Designing a minibinder against a GxxExxY protein

The target was a GxxExxY protein from Alphaproteobacteria.

Target sequence: MDQQTIENTMLAAIATLQQEEATILQFDVGERTICACLAAILKRTFDHHAVHVEYNRHGIYPKEIELPDGAGELTEKRIFPDIIVHKPGHDDANLLVVEVKKTTNPVDDDLDIAKLQQIKQQIGYDFAVFLRLPTGPHPDPAGLRIVWV

Starting binder: QIYEFSLKGSDDPDRAAKFLIGLLDYNPDGIKNKFIRKLFEILAKKAKDSPYKDKVEEVLKKFKEAQ

Structure prediction before any mutation:
């Protein structure tokens, strides 16, 4: 799968989410619920893969990556990516990893994007994307952000 | 290399045209949704100065016909 195809697939999934799950987005439900809905939509496209939420395995072992601590030293951290598209137990089939934030979440994107770069590099995903998704009573499409790393 | 699409602050009409074309190809019936329609309107404004202008106008006809 090439970059343009995965980008168009993600845009279609976001549009489907807005169409089918408009109410939960307007209610500004937790990011975990939004991720579950988006993962279900992605499963329709990626029917030869597993699509999981908060999955913590790398092969048959817990997913761990090295991140700087508060003193700048690298430590292994157990990770739970928001959404992954993969084949469980197969380290050579890590297709896509997705991190999600709502537009109503005030936390800055930079830490999530930096974490996503490390996940892609150390675990070995083919594609990695950060999504900031419009939510709230009047979700503004101009707030949509899609960042591929 | 990091690259991004953002509707705020993006003035790249070629990227906007490509996203508009791709979105309709993947979800032609989605333009009945209010969020998707507003998204198309924003993208069309960004695509108006694109060398893909003729293709953007063709896509916008499909949007209007689907209303």
């Amino acid at each position: 799968m090439d970059q343009q195809t995965i980008e168009n697939t993600m845009l279609a999934a976001i549009a489907t989410l807005q169409q089918e799950e408009a109410t939960i987005l307007q209610f500004d439900v937790g990011e975990r619920t939004i991720c579950a809905c988006l993962a279900a939509i992605l499963k329709r496209t990626f029917d030869h893969h597993a699509v999981h939420v908060e999955y913590n395995r790398h092969g048959i072992y817990p997913k761990e990556i090295e991140l700087p601590d508060g003193a700048g030293e690298l430590t292994e951290k157990r990770i739970f990516p928001d959404i992954i598209v993969h084949k469980p137990g197969h380290d050579d089939a890590n297709l896509l990893v997705v991190e999600v934030k709502k537009t109503t979440n005030p936390v800055d994107d930079d830490l999530d994007i930096a974490k996503l770069q490390q996940i892609k590099q150390q675990i070995g995903y083919d594609f990695a994307v950060f999504l900031r998704l419009p939510t709230g009573p009047h979700p503004d499409p101009a707030g949509l952000r899609i960042v591929w790393v | 290399q990091i690259y991004e699409f953002s509707l705020k602050g993006s003035d790249d009409p070629d990227r906007a045209a490509k996203f508009l074309i791709g979105l309709l190809d993947y979800n032609p019936d989605g333009i009945k949704n209010k969020f998707i329609r507003k998204l198309f309107e924003i993208l069309a404004k960004k695509a108006k100065d694109s060398p893909y202008k003729d293709k953007v106008e063709e896509v916008l006809k499909k949007f209007k016909e689907a209303q």

All structures here were computed, and every binding outcome is a prediction drawn from them rather than a measurement.

The first candidate, Y3->R in the binder's strand, was predicted to benefit binding. The starting binder had no reliable docked position, whereas R3 paired its backbone with target W148, lay against target Q3 and formed a salt bridge with target E7. A flexible, polar side chain may suit this strand edge better than a ring. This became the working design.

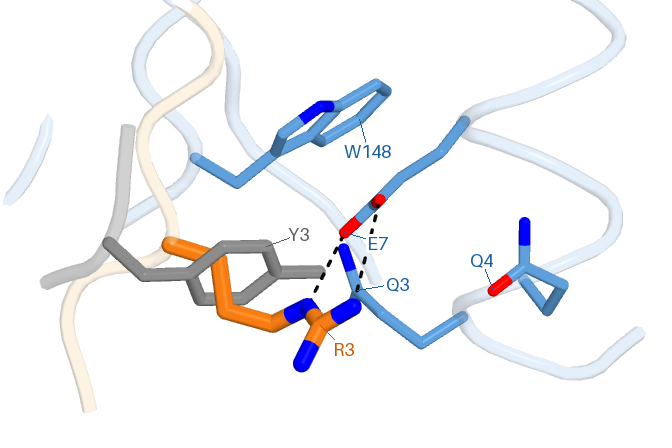
Y3->R beside target Q3, Q4, E7 and W148, with the old side chain gray, the new one orange and target residues blue. Each close-up shows one of several predicted models, with close polar atoms joined by dashes; the text goes by what most predictions agree on, which may be fewer bonds.

Next came L39->Q in the binder's third helix, with a predicted loss of affinity. Leucine had rested against target P141, and with glutamine the model could no longer place the binder reliably. A proline ring offers a polar amide little to hydrogen-bond with, which probably explains the loss. Leucine stayed.

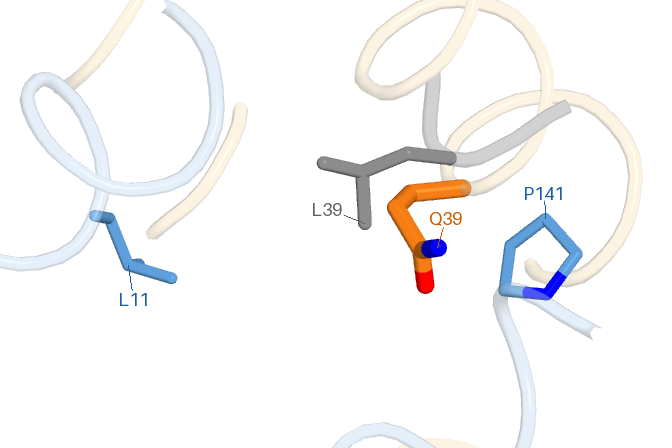
L39->Q with target L11 and P141.

With L7->E and Y26->W together, modelled binding worsened sharply. Binder L7, in a loop, had contacted target P141 and A142, while Y26, in the first helix, had met target A12. No dependable complex remained. A charge against a nonpolar patch or an oversized ring could each be responsible, and both swaps were dropped.

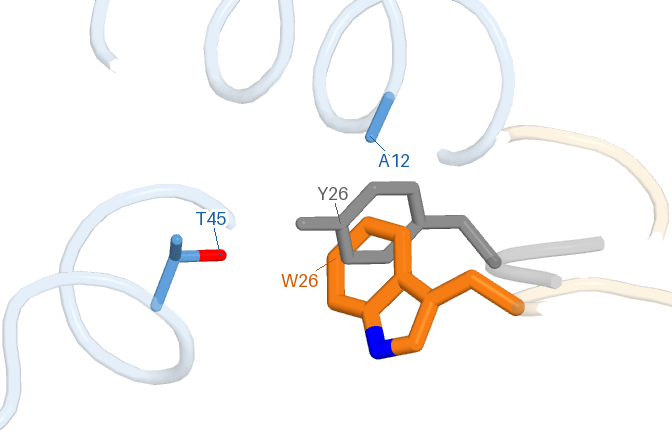
Y26->W with target A12 and T45.

The combination of E4->R, L7->Y, R15->P and D29->S was likely detrimental to binding. Docking became uncertain, and there were several suspects. Binder E4 had formed a salt bridge with target R145, which arginine would repel. Proline removed binder R15's salt bridge with target E7 and could distort the first helix. Tyrosine might crowd target P141 and A142, while binder D29 had only grazed target Q19. None was kept.

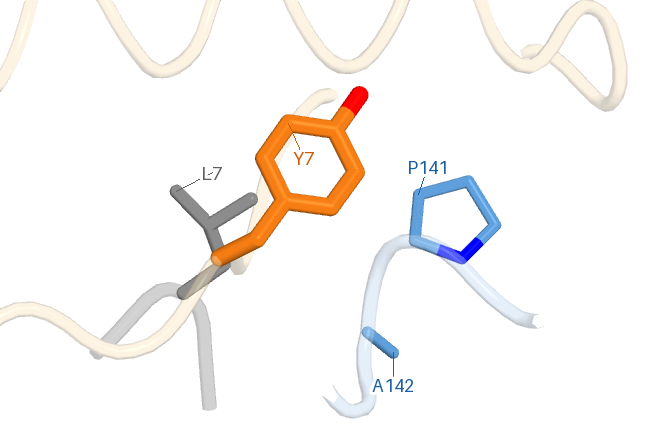
L7->Y with target P141 and A142.

The fifth candidate carried N27->S, G30->Y, F35->L and L43->Q, and predicted affinity fell steeply. Binder F35, in the third helix, had nestled among target Q18, P134 and P139 through P141, and binder N27 had hydrogen-bonded to target T16 and Q19. The other swapped residues had made only glancing contact. Shrinking those well-engaged side chains may explain why no convincing complex formed, though blame could not be assigned. The set was discarded.

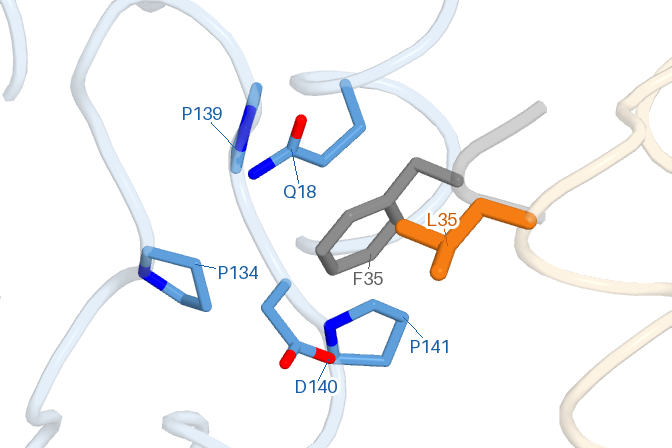
F35->L, laid onto the earlier design's pose, with target Q18, P134, P139, D140 and P141.

For K8->N and G22->S, computed binding improved. In the binder's loop, asparagine kept lysine's contact with target A142 and added a hydrogen bond to its backbone. In the first helix, serine reached target N8, where glycine had made no lasting contact. Either could have helped, and both entered the working design.

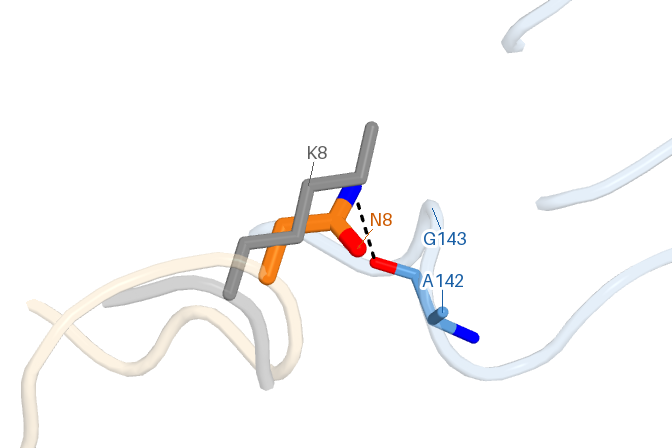
K8->N with target A142 and G143.

Together, S6->N, Y26->F, G30->L and R37->L were expected to benefit binding greatly. Binder N6 now lay against target R145, F26 shifted from target A12 to T5 and N8, and L30 in the second helix covered A12. Binder L37 stayed clear of the target. Elsewhere, binder S22 gained a hydrogen bond to target Q4 and L23 met target N8, while R15 lost its salt bridge and N27 its bond to target T16. The binder seemed to have reseated along the target helix, with no single swap clearly responsible. All four were carried forward.

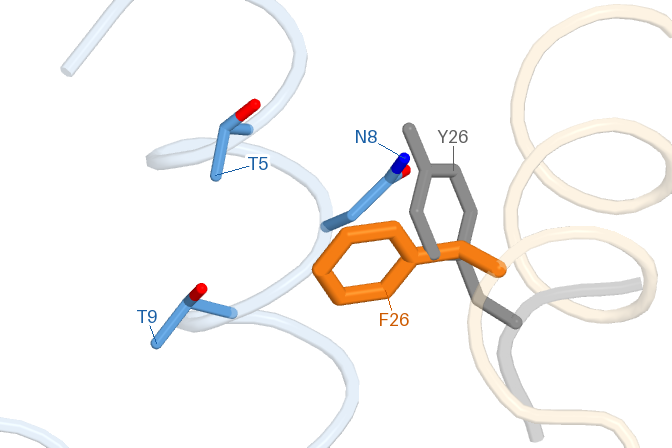
Y26->F, with the old binder laid onto the new pose, beside target T5, N8 and T9.

The next candidate combined D11->K, D29->E, K32->Y and I36->V, for a predicted gain of affinity. These helical binder positions did little directly: K11 and E29 stayed off the target, Y32 brushed target Q19, and V36 touched target A15 more lightly than isoleucine had. Binder E4 gained contact with target R145, and L23 a backbone hydrogen bond to target N8, but N33 lost its hydrogen bond to target Q19. The contacts gave no clear explanation. All four swaps were retained.

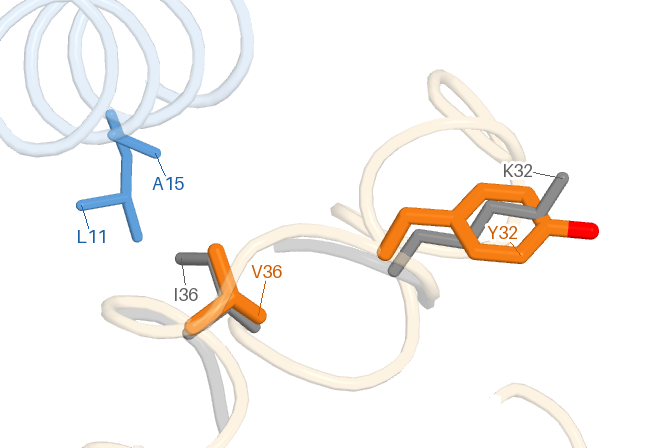
I36->V and K32->Y with target L11 and A15.

With R15->E in the first helix, modelled binding held. Neither side chain made lasting contact with the target, which presumably let the charge reverse without consequence. The working design kept arginine.

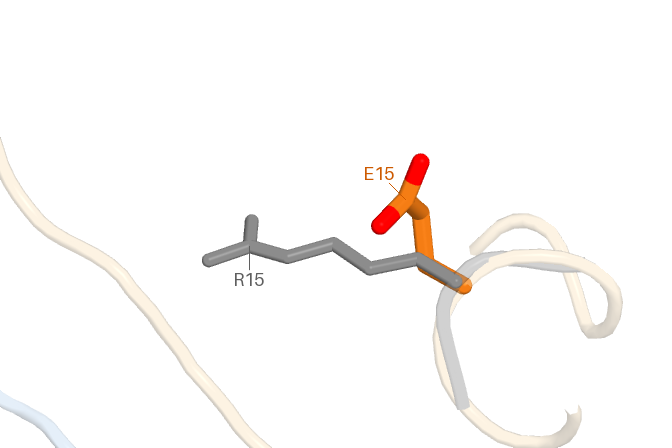
R15->E, with no target residue near enough to draw.

The pair F5->A and L20->F was likely to weaken binding. In the binder's strand, alanine preserved the backbone pairing and contact with target I146 but no longer reached L144. Binder F20 pressed more closely on target L11 and binder I2 and L7 found new contacts, yet E4 and N6 lost contact with target R145, and binder N8 with target A142. Removing the F5 ring may have loosened this edge, although L20->F could have contributed. Neither was adopted.

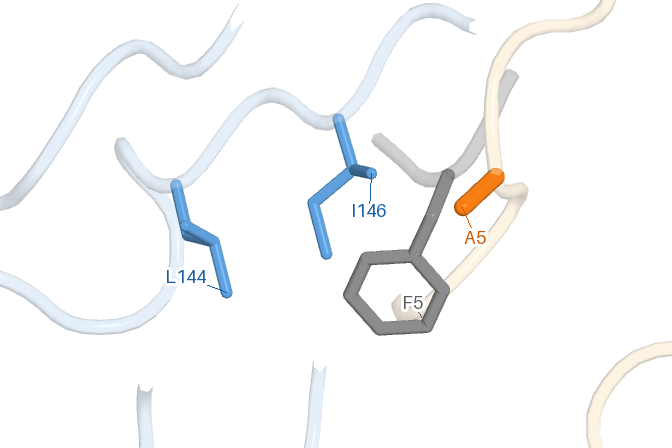
F5->A with target L144 and I146.

The eleventh candidate brought G9->K, P13->I and F19->Q, and predicted affinity rose. In the first helix, phenylalanine had lain across target E7, N8 and L11. Glutamine kept the L11 contact and hydrogen-bonded to target N8. Binder I13 made no contact, though replacing proline might steady the helix. The gain came despite binder K9 approaching the like-charged target R145 and binder L23 losing its backbone bond to target N8. The three joined the working design, their individual contributions unresolved.

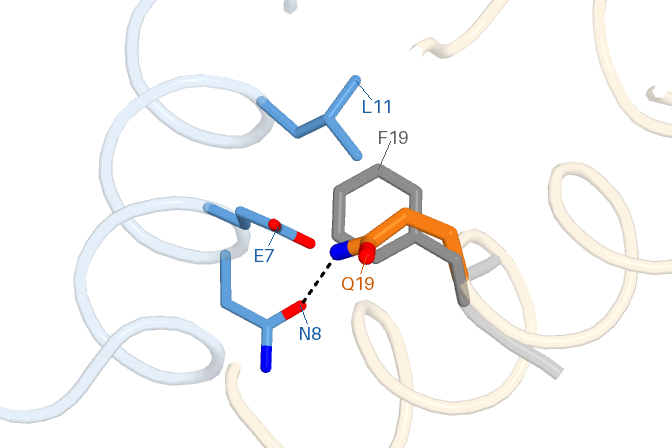
F19->Q with target E7, N8 and L11.

When R3->K was paired with L7->Q, computed binding deteriorated badly. The binder adopted a different pose, in which K3 had none of arginine's contacts with target Q3, E7 and W148, and Q7 lost leucine's light touch on target A142. This candidate alone could not show which swap had displaced the binder, and both were rejected.

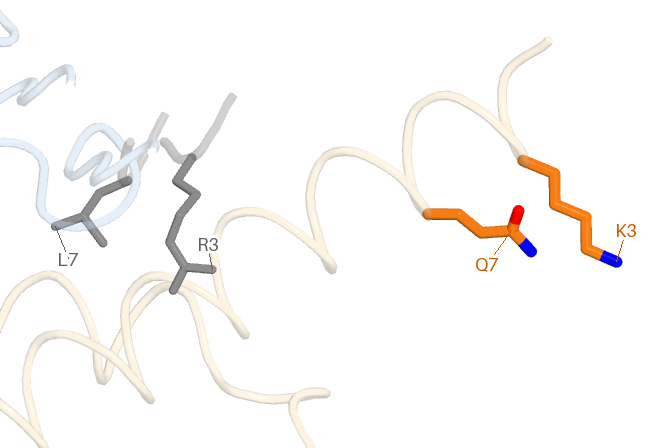
R3->K and L7->Q, with the old binder laid onto the new pose and no target residue near enough to draw.

The set R3->E, N8->Q, F26->Y and L30->V was probably neutral for binding. Binder E3 faced the like charge of target E7 but kept the backbone pairing with target W148, suggesting that pairing mattered more than the salt bridge. Binder Q8 touched target A142 without the hydrogen bond, and V30 lost target A12. New hydrogen bonds, from binder Y26 to target T9 and binder N33 to target Q19, may have compensated. The working design was unchanged.

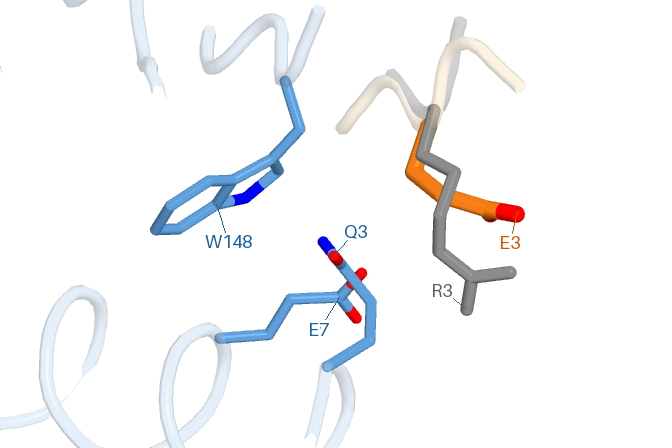
R3->E with target Q3, E7 and W148.

Then came K34->N and K62->R, with no predicted change in affinity. Binder position 34, in the third helix, hydrogen-bonded to target Q19 through its backbone, which asparagine did equally well. Position 62, in the fourth helix, stayed away from the target. Neither swap was taken up.

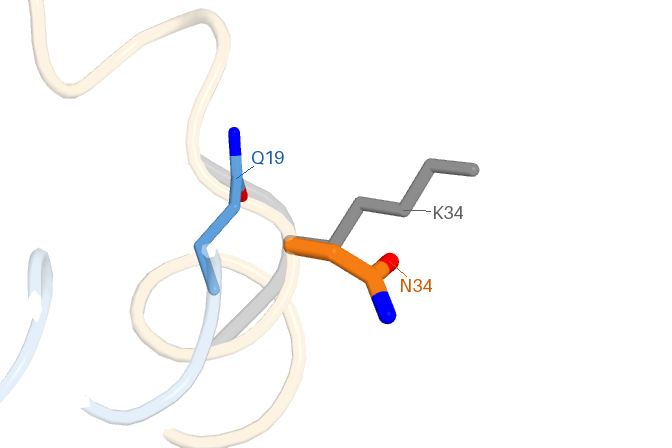
K34->N with target Q19.

With R3->K alone, modelled binding stayed about level. Lysine lost the contact with target Q3 and the salt bridge with target E7 but preserved the backbone pairing with target W148. The salt bridge thus appeared dispensable, and the twelfth candidate's decline pointed to L7->Q, alone or in combination with lysine. Arginine remained.

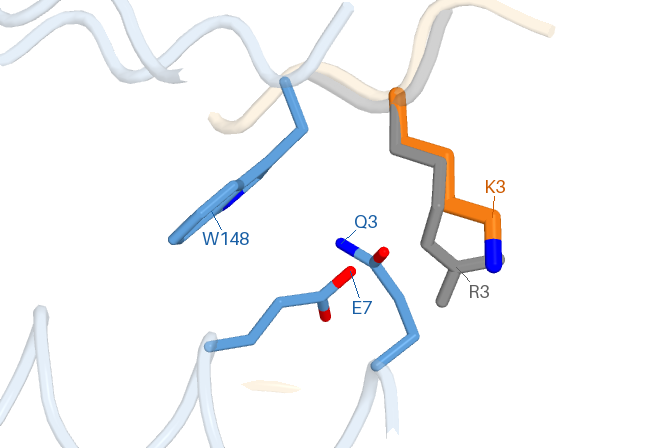
R3->K with target Q3, E7 and W148.

The swap Q19->S in the binder's first helix was expected to leave binding much the same. Serine only skimmed target N8 and L11, giving up glutamine's hydrogen bond, and binder L23 also lost contact with target N8. That hydrogen bond therefore seemed inessential. The working design kept glutamine.

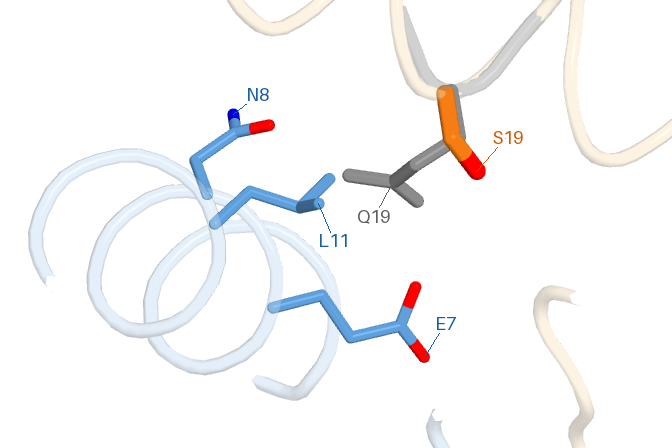
Q19->S with target E7, N8 and L11.

The seventeenth candidate combined F5->D, N6->M, L23->Q and F26->L, with a large predicted loss of affinity. No reliable complex formed. Aspartate put a charge where binder F5 had met the nonpolar target L144 and I146, and glutamine put an amide where binder L23 had covered target N8, L11 and A12. Methionine replaced the asparagine beside target R145, and leucine removed the ring against target T5 and N8. Lost hydrophobic contact was a plausible cause, though no swap was isolated. All were discarded.

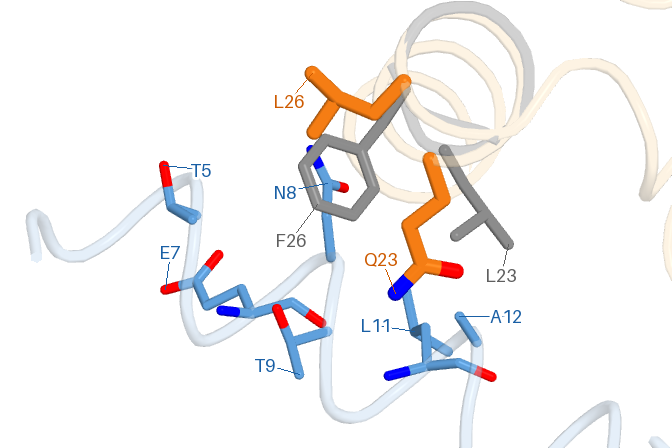
L23->Q and F26->L, laid onto the earlier design's pose, with target T5, E7, N8, T9, L11 and A12.

The best design overall was the eleventh candidate, which had a confidently modelled interface and was predicted to bind far better than the starting binder.

Final binder: QIREFNLNKSKDIDRAAKQLISLLDFNPELIYNKFVLKLFEILAKKAKDSPYKDKVEEVLKKFKEAQ

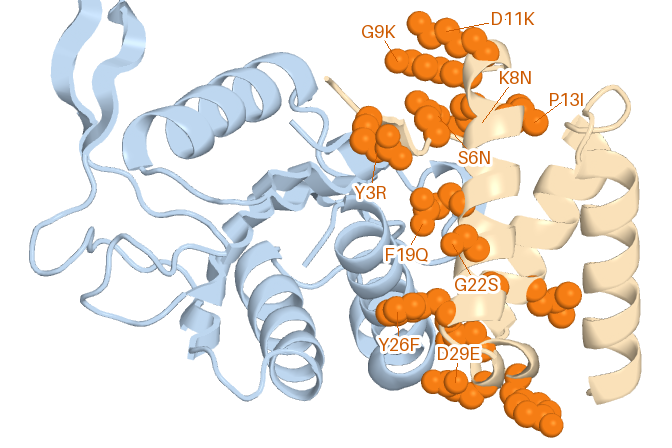
The whole final complex, with the target pale blue, the binder pale orange and side chains that differ from the start as orange spheres.

For this target, the predictions favored a binder strand whose backbone at positions 3 and 5 paired with target W148 and I146. Binder position 3 accepted arginine, lysine or, alongside other swaps, glutamate. Beside it, the best design had an acidic E4 against target R145 and an aromatic F5 against target L144 and I146.

Around target P141, the predictions favored hydrophobic binder side chains at F35, L39 and I42, with the clearest evidence for L39. Along the target helix, binder L23 and F26 supplied nonpolar bulk and L30 covered target A12, although tyrosine at 26 and valine at 30 were tolerated in combination. Polar binder residues completed the interface: N8 bonded to target A142, Q19 and S22 to target N8, and N33 to target A15. The bonds from positions 8 and 19 appeared expendable.

The predictions argued against a polar residue at binder position 39 and, less directly, against replacing L7, shrinking F5 or F35, or making positions 5 and 23 polar. They favored preserving the strand pairing and hydrophobic contacts over any single side-chain hydrogen bond or salt bridge.